# Designing a nanobody against a FeoA family protein

The target belongs to the FeoA family, small bacterial proteins associated with ferrous iron uptake.

Target sequence: MQPLHTIEEGASCQVQRIDGDTRFISRITSVGITPGCTIKVLRNKPFAPILVYSRDTVLAINKNEANRLLVKGDG

Starting nanobody (VHH): EVQLVESGGGVVQPGGSLRLSCAASGFTVSDYDMYWYRQAAGIERELIAYIFDDGSIFYVDSVKGRFTISRDNSENTMYLQMNSLRAEDTGLYYCARVEDLDDDTFGSVAERAHWGQGTLVTVSS

The two are predicted to dock like this:
């Protein structure tokens, strides 16, 4: 189980846990990221948010928030 | 001003092919991330393909192997080559340019993009 920002570009992962207060968890879940969902990392570059594909759309997640999304890689 | 004009839509039979064009003005197509979305009647827009400014490409699984995104800097145009078309590919196809994303960005990239007006693709026998 590892923070989202450690997942390589092109890899898929499953969200295991969201570490944060109620406000943070509400923000994350409002865009469709919940424990059990599968996301694919599209771009993970320095100085930019992480871009992921989830539920037919591309989401931007800044690195500080990505550190609080704990995921399990699928391979 | 930034403008995107989609063209190339039409009516084709299942198994057919179309090439969509996204003519850009006000920016250089290779300087920005760009993508294609489509929208069928009564359904939210769905991502089809995303091309990054460095040339790397993501396709959604439903079109992978059938669609090819590309761009031509001399014509300042992005293309979507669609092969082996199916009835479920019917919809309005939009191209979009990604806006600048900052350190605080969180949320859907689509809500922050410049969009064209769309070009209609109908796959029917």
């Amino acid at each position: 189980m590892q923070p989202l920002h450690t997942i390589e570009e092109g890899a898929s992962c499953q969200v295991q846990r969201i570490d944060g207060d109620t406000r943070f968890i509400s923000r994350i879940t409002s865009v469709g990221i919940t424990p059990g969902c599968t996301i694919k990392v599209l771009r993970n570059k320095p100085f930019a948010p992480i871009l992921v594909y989830s539920r037919d759309t591309v989401l931007a997640i800044n690195k500080n928030e990505a550190n609080r999304l704990l995921v399990k890689g699928d391979g | 001003e930034v403008q995107l004009v989609e063209s190339g839509g039409g009516v084709v039979q299942p198994g057919g092919s179309l090439r969509l064009s996204c003519a850009a003005s006000g920016f250089t197509v290779s300087d920005y991330d760009m993508y294609w979305y489509r929208q069928a009647a009564g359904i939210e827009r769905e991502l089809i393909a995303y091309i990054f400014d460095d040339g790397s490409i993501f396709y959604v699984d439903s079109v992978k192997g059938r669609f090819t995104i590309s761009r031509d800097n001399s014509e300042n145009t992005m293309y979507l080559q669609m092969n082996s078309l199916r009835a479920e590919d019917t919809g309005l196809y939009y191209c979009a340019r990604v806006e600048d994303l900052d350190d605080d960005t969180f949320g859907s990239v689509a809500e922050r993009a410049h969009w064209g007006q769309g070009t209609l693709v109908t796959v029917s026998s």

Residues are numbered sequentially along each chain, without an antibody scheme. The site centers on the target strand from Thr57 to Ile61, and takes in a helix bearing Arg27, Ile28 and Val31, a loop around Pro49, and strands bearing Lys40, Leu42, Arg43 and Tyr53.

The binder's CDR3 loop starts with backbone hydrogen bonds to target Val58, Ala60 and Asn62, while CDR2 meets the Arg43 region. All structures and binding outcomes here come from computation, not measurement. Each design is built on and compared with the template, the best design so far.

## S108D

Binder Ser108, in CDR3, only grazes target Thr57, Val58 and Leu59. With aspartate here, predicted affinity is about unchanged, and the template stays. Asp108 hydrogen-bonds to Thr57 and lies against Thr57 and Leu59, but the cost of partly burying a charge may cancel the benefit.

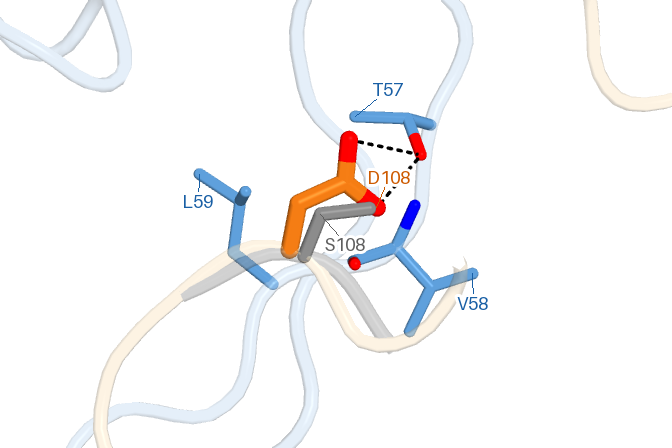
S108D beside target Thr57, Val58 and Leu59, with the old side chain gray, the new one orange and target residues blue. Only one of the repeated predictions is pictured each time, with dashes for its possible hydrogen bonds; a bond that most other predictions lack is treated as absent in the text.

## D53S, F58V, L101V and V109T

Binder Asp53 forms a salt bridge with target Arg43, and Phe58 covers target Lys40, Leu42 and Tyr53. In CDR3, Leu101 touches target Pro49, while Val109 meets target Val58 through packing and a backbone hydrogen bond. Predicted affinity decreases, and the edits are dropped. No reliable complex emerges. Losing a charge and nonpolar surface together is a plausible cause.

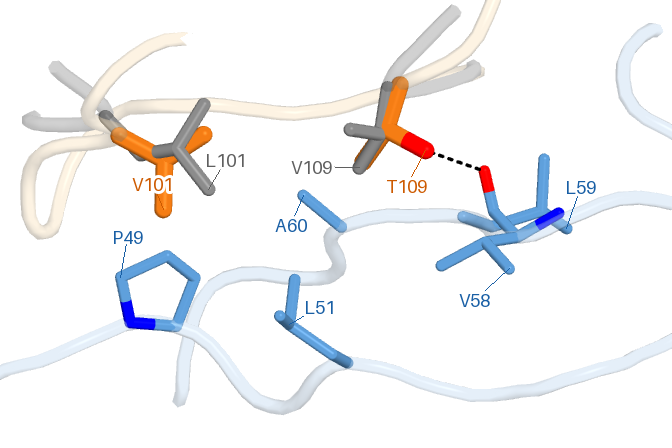
V109T and L101V near target Pro49, Leu51 and Val58.

## S56G and D103E

Binder Ser56, in CDR2, has no stable target contact, and Asp103, in CDR3, brushes target Phe47 and Asn62. Predicted binding holds level, so neither edit is kept. The longer Glu103 reaches target Phe47 and Ala48, apparently to little effect.

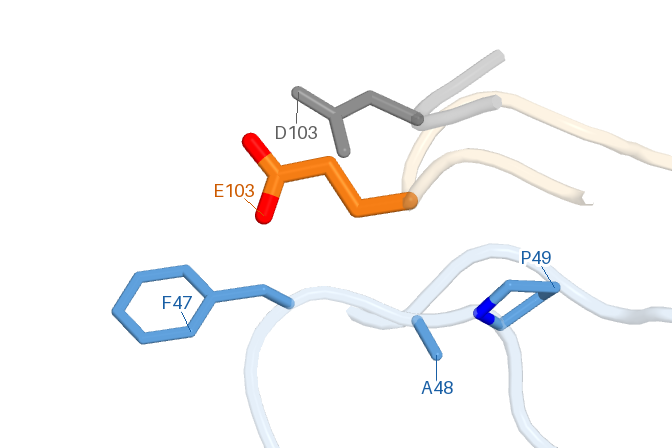
D103E beside target Phe47, Ala48 and Pro49.

## F106V and S108V

Binder Phe106, in CDR3, rests against target Arg27, Ile28, Val31, Ile61 and Glu65, while Ser108 skims the central strand. The pair is predicted to be roughly neutral and is not adopted. Val106 retains only Ile28, but Val108 meets target Val31 and Leu59, and binder Leu101 and Val109 add strand contacts. New nonpolar packing may compensate for the missing ring.

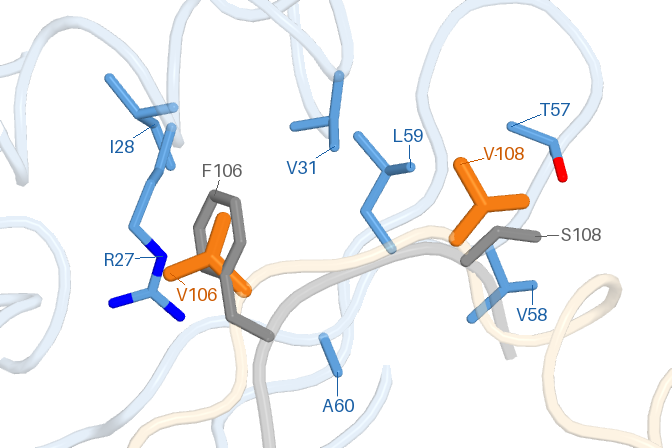
F106V and S108V with target Ile28, Val31 and Leu59.

## F52E, D53Y, F58V and F106Y

In CDR2, Phe52 lies on target Leu42 and Arg43, Asp53 pairs with that arginine, and Phe58 covers the adjoining patch. Binder Phe106 meets the target helix. A large predicted loss leaves the template in place. The binder cannot be placed reliably, perhaps because CDR2 gives up two phenylalanines and a salt bridge at once.

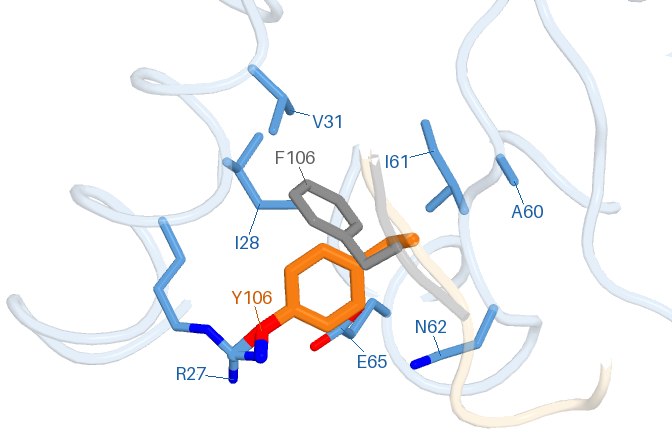
F106Y among target Arg27, Ile28, Val31 and Glu65.

## Y50G

Binder Tyr50, in CDR2, leans on target Val58. Removing its side chain scarcely changes predicted affinity, and the template stays. Gly50 makes no lasting contact. Binder Phe52 gains target Leu51, while binder Tyr37 loses its hydrogen bond to target Thr57 and binder Phe58 loses some packing. The tyrosine ring seems dispensable.

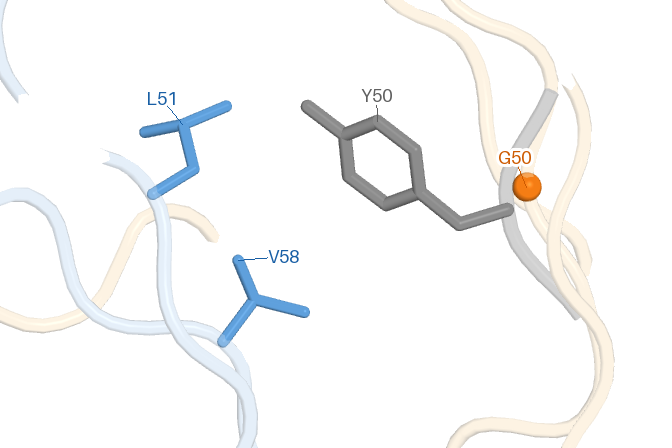
Y50G near target Leu51 and Val58.

## F106I and V109W

Binder Phe106 contacts the target helix, and Val109 sits against target Val58. These edits are predicted to diminish binding sharply and are discarded. No dependable structure results. Since position 106 has already accepted valine in one context, the likelier problem is bulky tryptophan crowding the paired backbones.

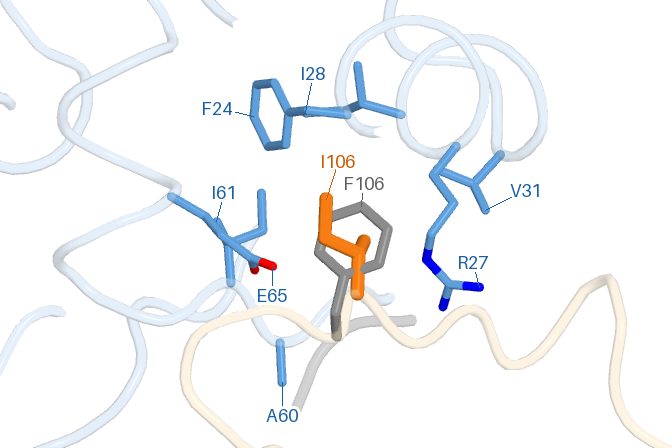
F106I among target Phe24, Arg27, Ile28 and Val31.

## F58S and G107D

Binder Phe58 covers target Lys40, Leu42 and Tyr53, and Gly107, in CDR3, shares a backbone hydrogen bond with target Ala60. Predicted affinity decreases greatly, so the template stands. The binding geometry is uncertain. Either removing the ring or placing a charge against the strand could be responsible.

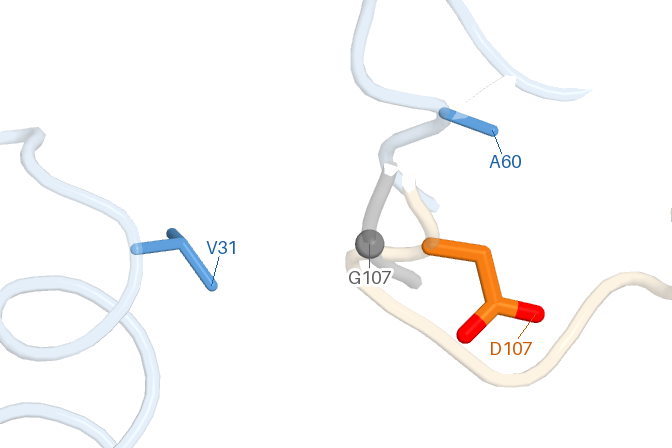
G107D beside target Val31 and Ala60.

## Y50K and F52L

Binder Tyr50 touches target Val58, and Phe52 touches target Leu42 and Arg43. The result is a large predicted loss, and both edits are dropped. There is no trustworthy complex to inspect. Because glycine is tolerated at 50, suspicion falls on lysine's charge near nonpolar Val58, or on losing the ring at 52.

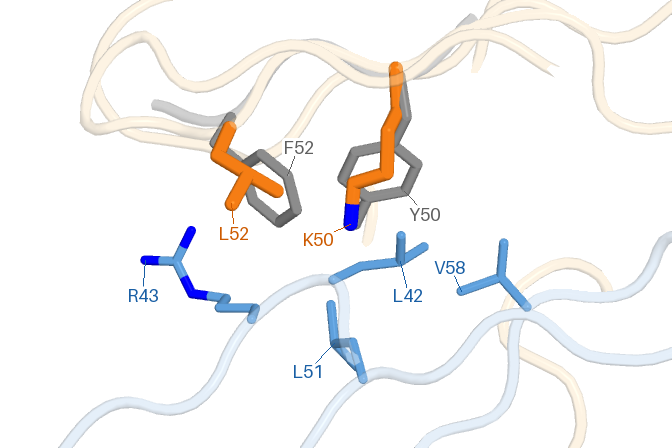
F52L and Y50K with target Leu42, Arg43, Leu51 and Val58.

## E99G, D103E, S108P and A110S

Within CDR3, Glu99 and Ala110 lack stable target contacts, Asp103 brushes target Phe47 and Asn62, and Ser108 grazes the central strand. Predicted affinity increases, and this design becomes the template.

Glu103 lies against target Phe47 and Ala48, and Pro108 against target Leu59, while Gly99 and Ser110 have no regular partner. Binder Phe106 loses target Ile61, and a close approach of like charges, binder Glu46 and target Asp56, disappears. Proline may hold the loop in a shape suited to the strand, but no edit can be credited alone.

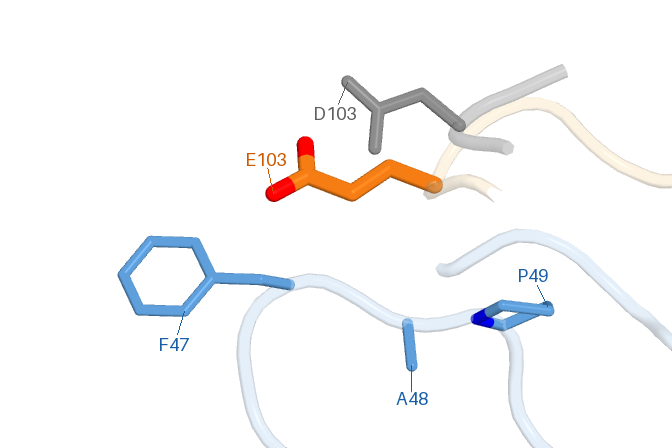
D103E with target Phe47, Ala48 and Pro49.

## Y50K, D54G, F106Y and G107M

In CDR2, Tyr50 contacts target Val58 and Asp54 forms a salt bridge with target Arg43. In CDR3, Phe106 meets the target helix and Gly107 bonds to target Ala60. Predicted binding falls steeply, and nothing carries forward. With no convincing placement, the cause is unresolved, though Lys50 again accompanies a large loss.

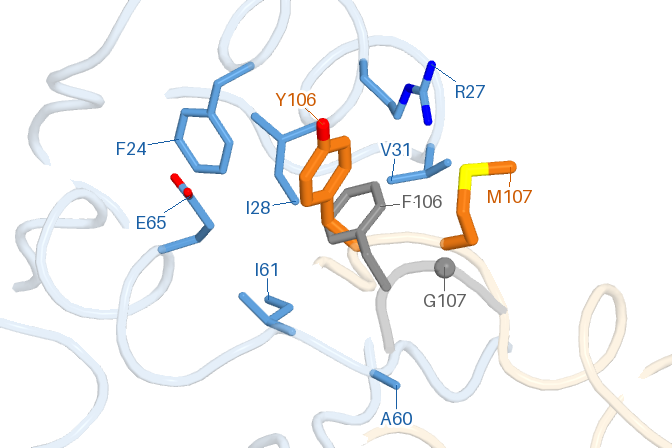
F106Y and G107M near target Ile28, Val31 and Ala60.

## G107S

Binder Gly107 holds target Ala60 through its backbone. Serine leaves predicted affinity essentially the same, so glycine stays. The hydrogen bond survives, binder Asp104 gains one to target Asn62, and binder Phe106 regains target Ile61. There appears to be room for a small side chain.

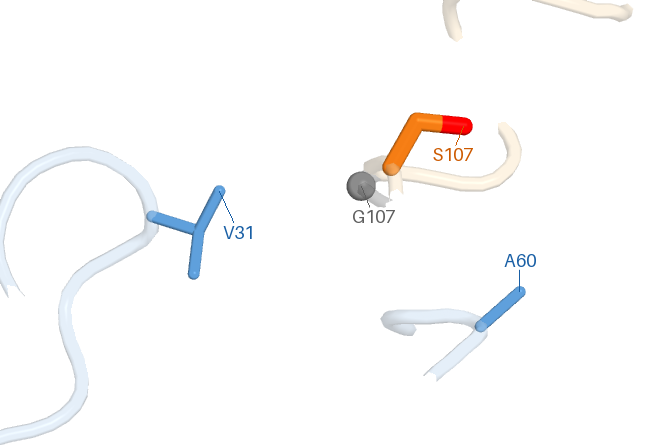
G107S beside target Val31 and Ala60.

## D102P

Binder Asp102, in CDR3, makes only glancing contact with target Pro49. Proline is predicted to boost binding and enters the template. Its own contact remains marginal, but binder Asp104 gains a backbone hydrogen bond to target Asn62, and framework Leu47 meets target Val58. Proline probably helps by restricting the loop's shape, although removing a charge may also matter. The gain comes even though binder Glu46 again approaches target Asp56.

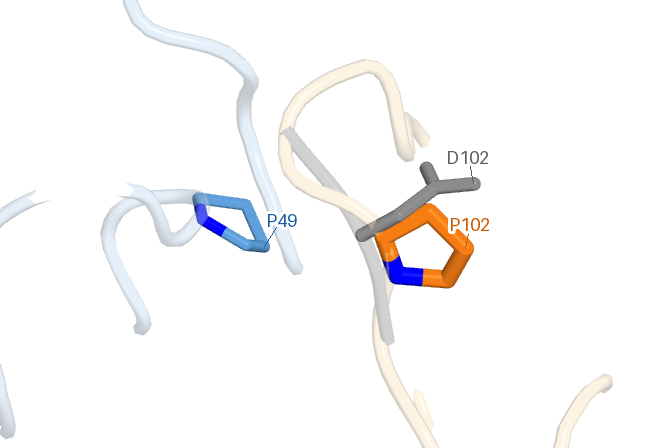
D102P next to target Pro49.

## Y50G, D53S, G107L and V109L

Binder Tyr50 rests on target Val58, and Asp53 now only grazes target Arg43. Binder Gly107 and Val109 pair with target Ala60 and Val58. This design brings a predicted loss and is set aside. Both leucines keep the backbone bonds, but binder Phe58 loses target Lys40 and Tyr53, and framework Lys64 nears the like-charged Lys40. The larger side chains may shift the binder, though Y50G alone also loosens Phe58.

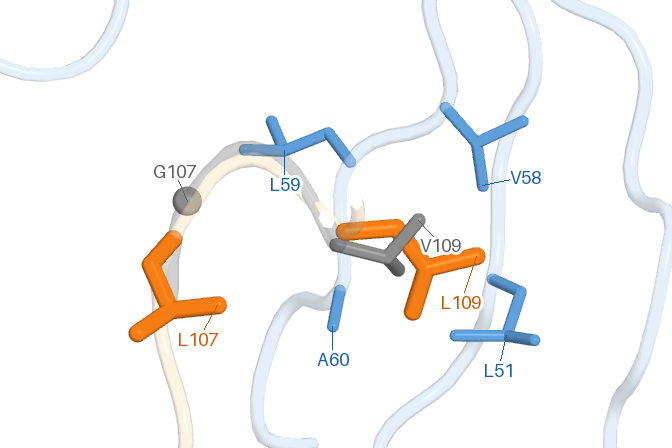
V109L and G107L along target Val58, Leu59 and Ala60.

## F52Y, F58M, F106Y and V109L

Binder Phe52 and Phe58 share target Leu42, while binder Phe106 meets the helix and Val109 the central strand. Predicted affinity decreases markedly, and the template is retained. No clear binding mode remains to explain why. Even conservative edits may be disruptive when several contact points change together.

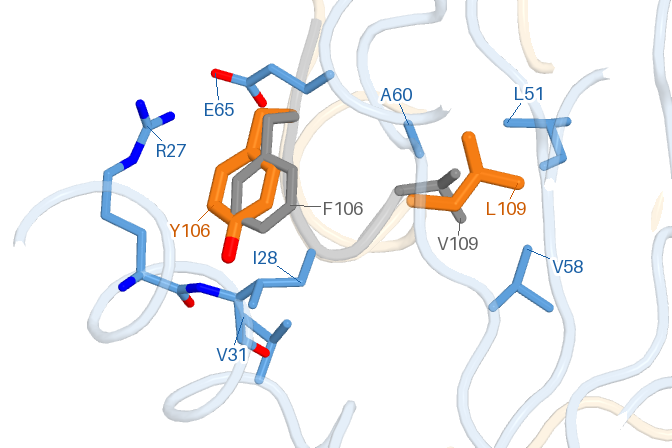
F106Y and V109L with target Ile28, Val31, Leu51 and Val58.

## G107Q

Binder Gly107 pairs with the backbone of target Ala60. Glutamine is predicted to diminish binding and is not kept. The backbone bond persists and framework Tyr37 bonds to target Thr57, but binder Phe106 loses target Val31 and Glu65, and binder Leu101 loses target Leu51. Unlike serine, a long side chain seems to displace its neighbors.

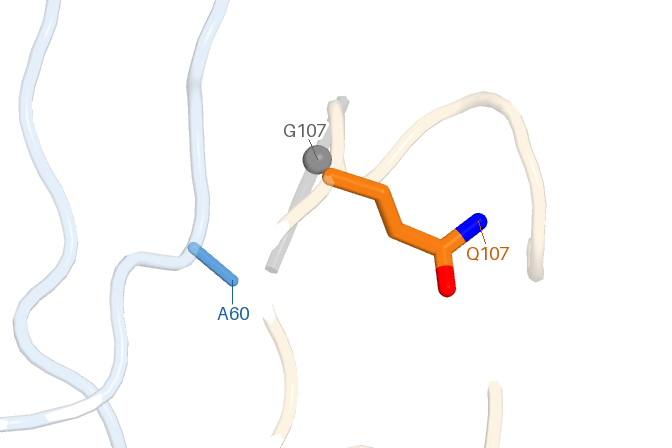
G107Q next to target Ala60.

## Y50V and S56A

In CDR2, Tyr50 lies on target Val58, and Ser56 has no consistent partner. The pair yields a predicted gain and joins the template. Val50 makes no stable target contact, but Tyr35 in CDR1 now meets Val58, and Ala56 lightly touches target Arg43. A smaller residue at 50 may make room for Tyr35. Glycine there gives no gain, however, so valine's shape or the alanine may also matter.

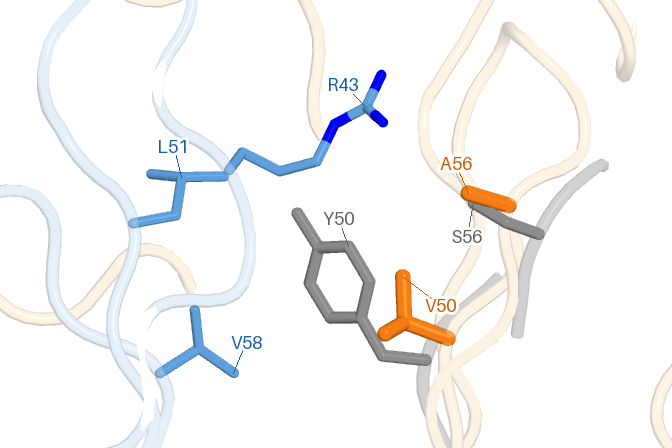
Y50V and S56A near target Arg43, Leu51 and Val58.

## The final design

The best design carries Y50V, S56A, E99G, D102P, D103E, S108P and A110S. Its predicted affinity is far above that of the start, and its interface is modelled with confidence.

Final sequence: EVQLVESGGGVVQPGGSLRLSCAASGFTVSDYDMYWYRQAAGIERELIAVIFDDGAIFYVDSVKGRFTISRDNSENTMYLQMNSLRAEDTGLYYCARVGDLPEDTFGPVSERAHWGQGTLVTVSS

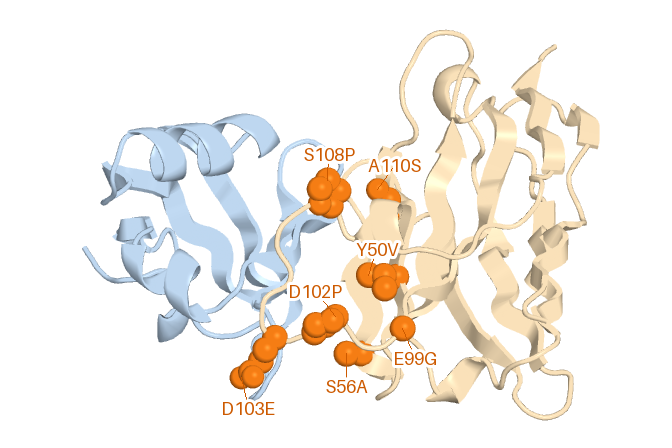
The final complex, with the target pale blue, the binder pale orange and side chains that differ from the start as orange spheres.

## What this target wants from a binder

The predictions favor a CDR3 whose backbone at 105, 107 and 109 pairs with target Asn62, Ala60 and Val58. Binder position 107 suits glycine or serine, and 109 is best left as valine. Proline is favored at 102, while Pro108 and Glu103 are supported only as part of a group. Binder Leu101 supplies nonpolar contact with target Pro49, and Phe106 with the helix, although valine at 106 is tolerated alongside Val108.

In CDR2, the favored arrangement keeps Phe52 and Phe58 over target Leu42, with acidic Asp53 and Asp54 facing target Arg43. Binder Val50 and Ala56 are favored as a pair, with binder Tyr35 and Leu47 covering target Val58.

The predictions argue against long side chains at binder position 107. Aspartate there, lysine at 50, tyrosine at 106, and replacements at 52, 53, 58 or 109 also call for caution: they always accompany predicted losses, but appear only alongside other edits.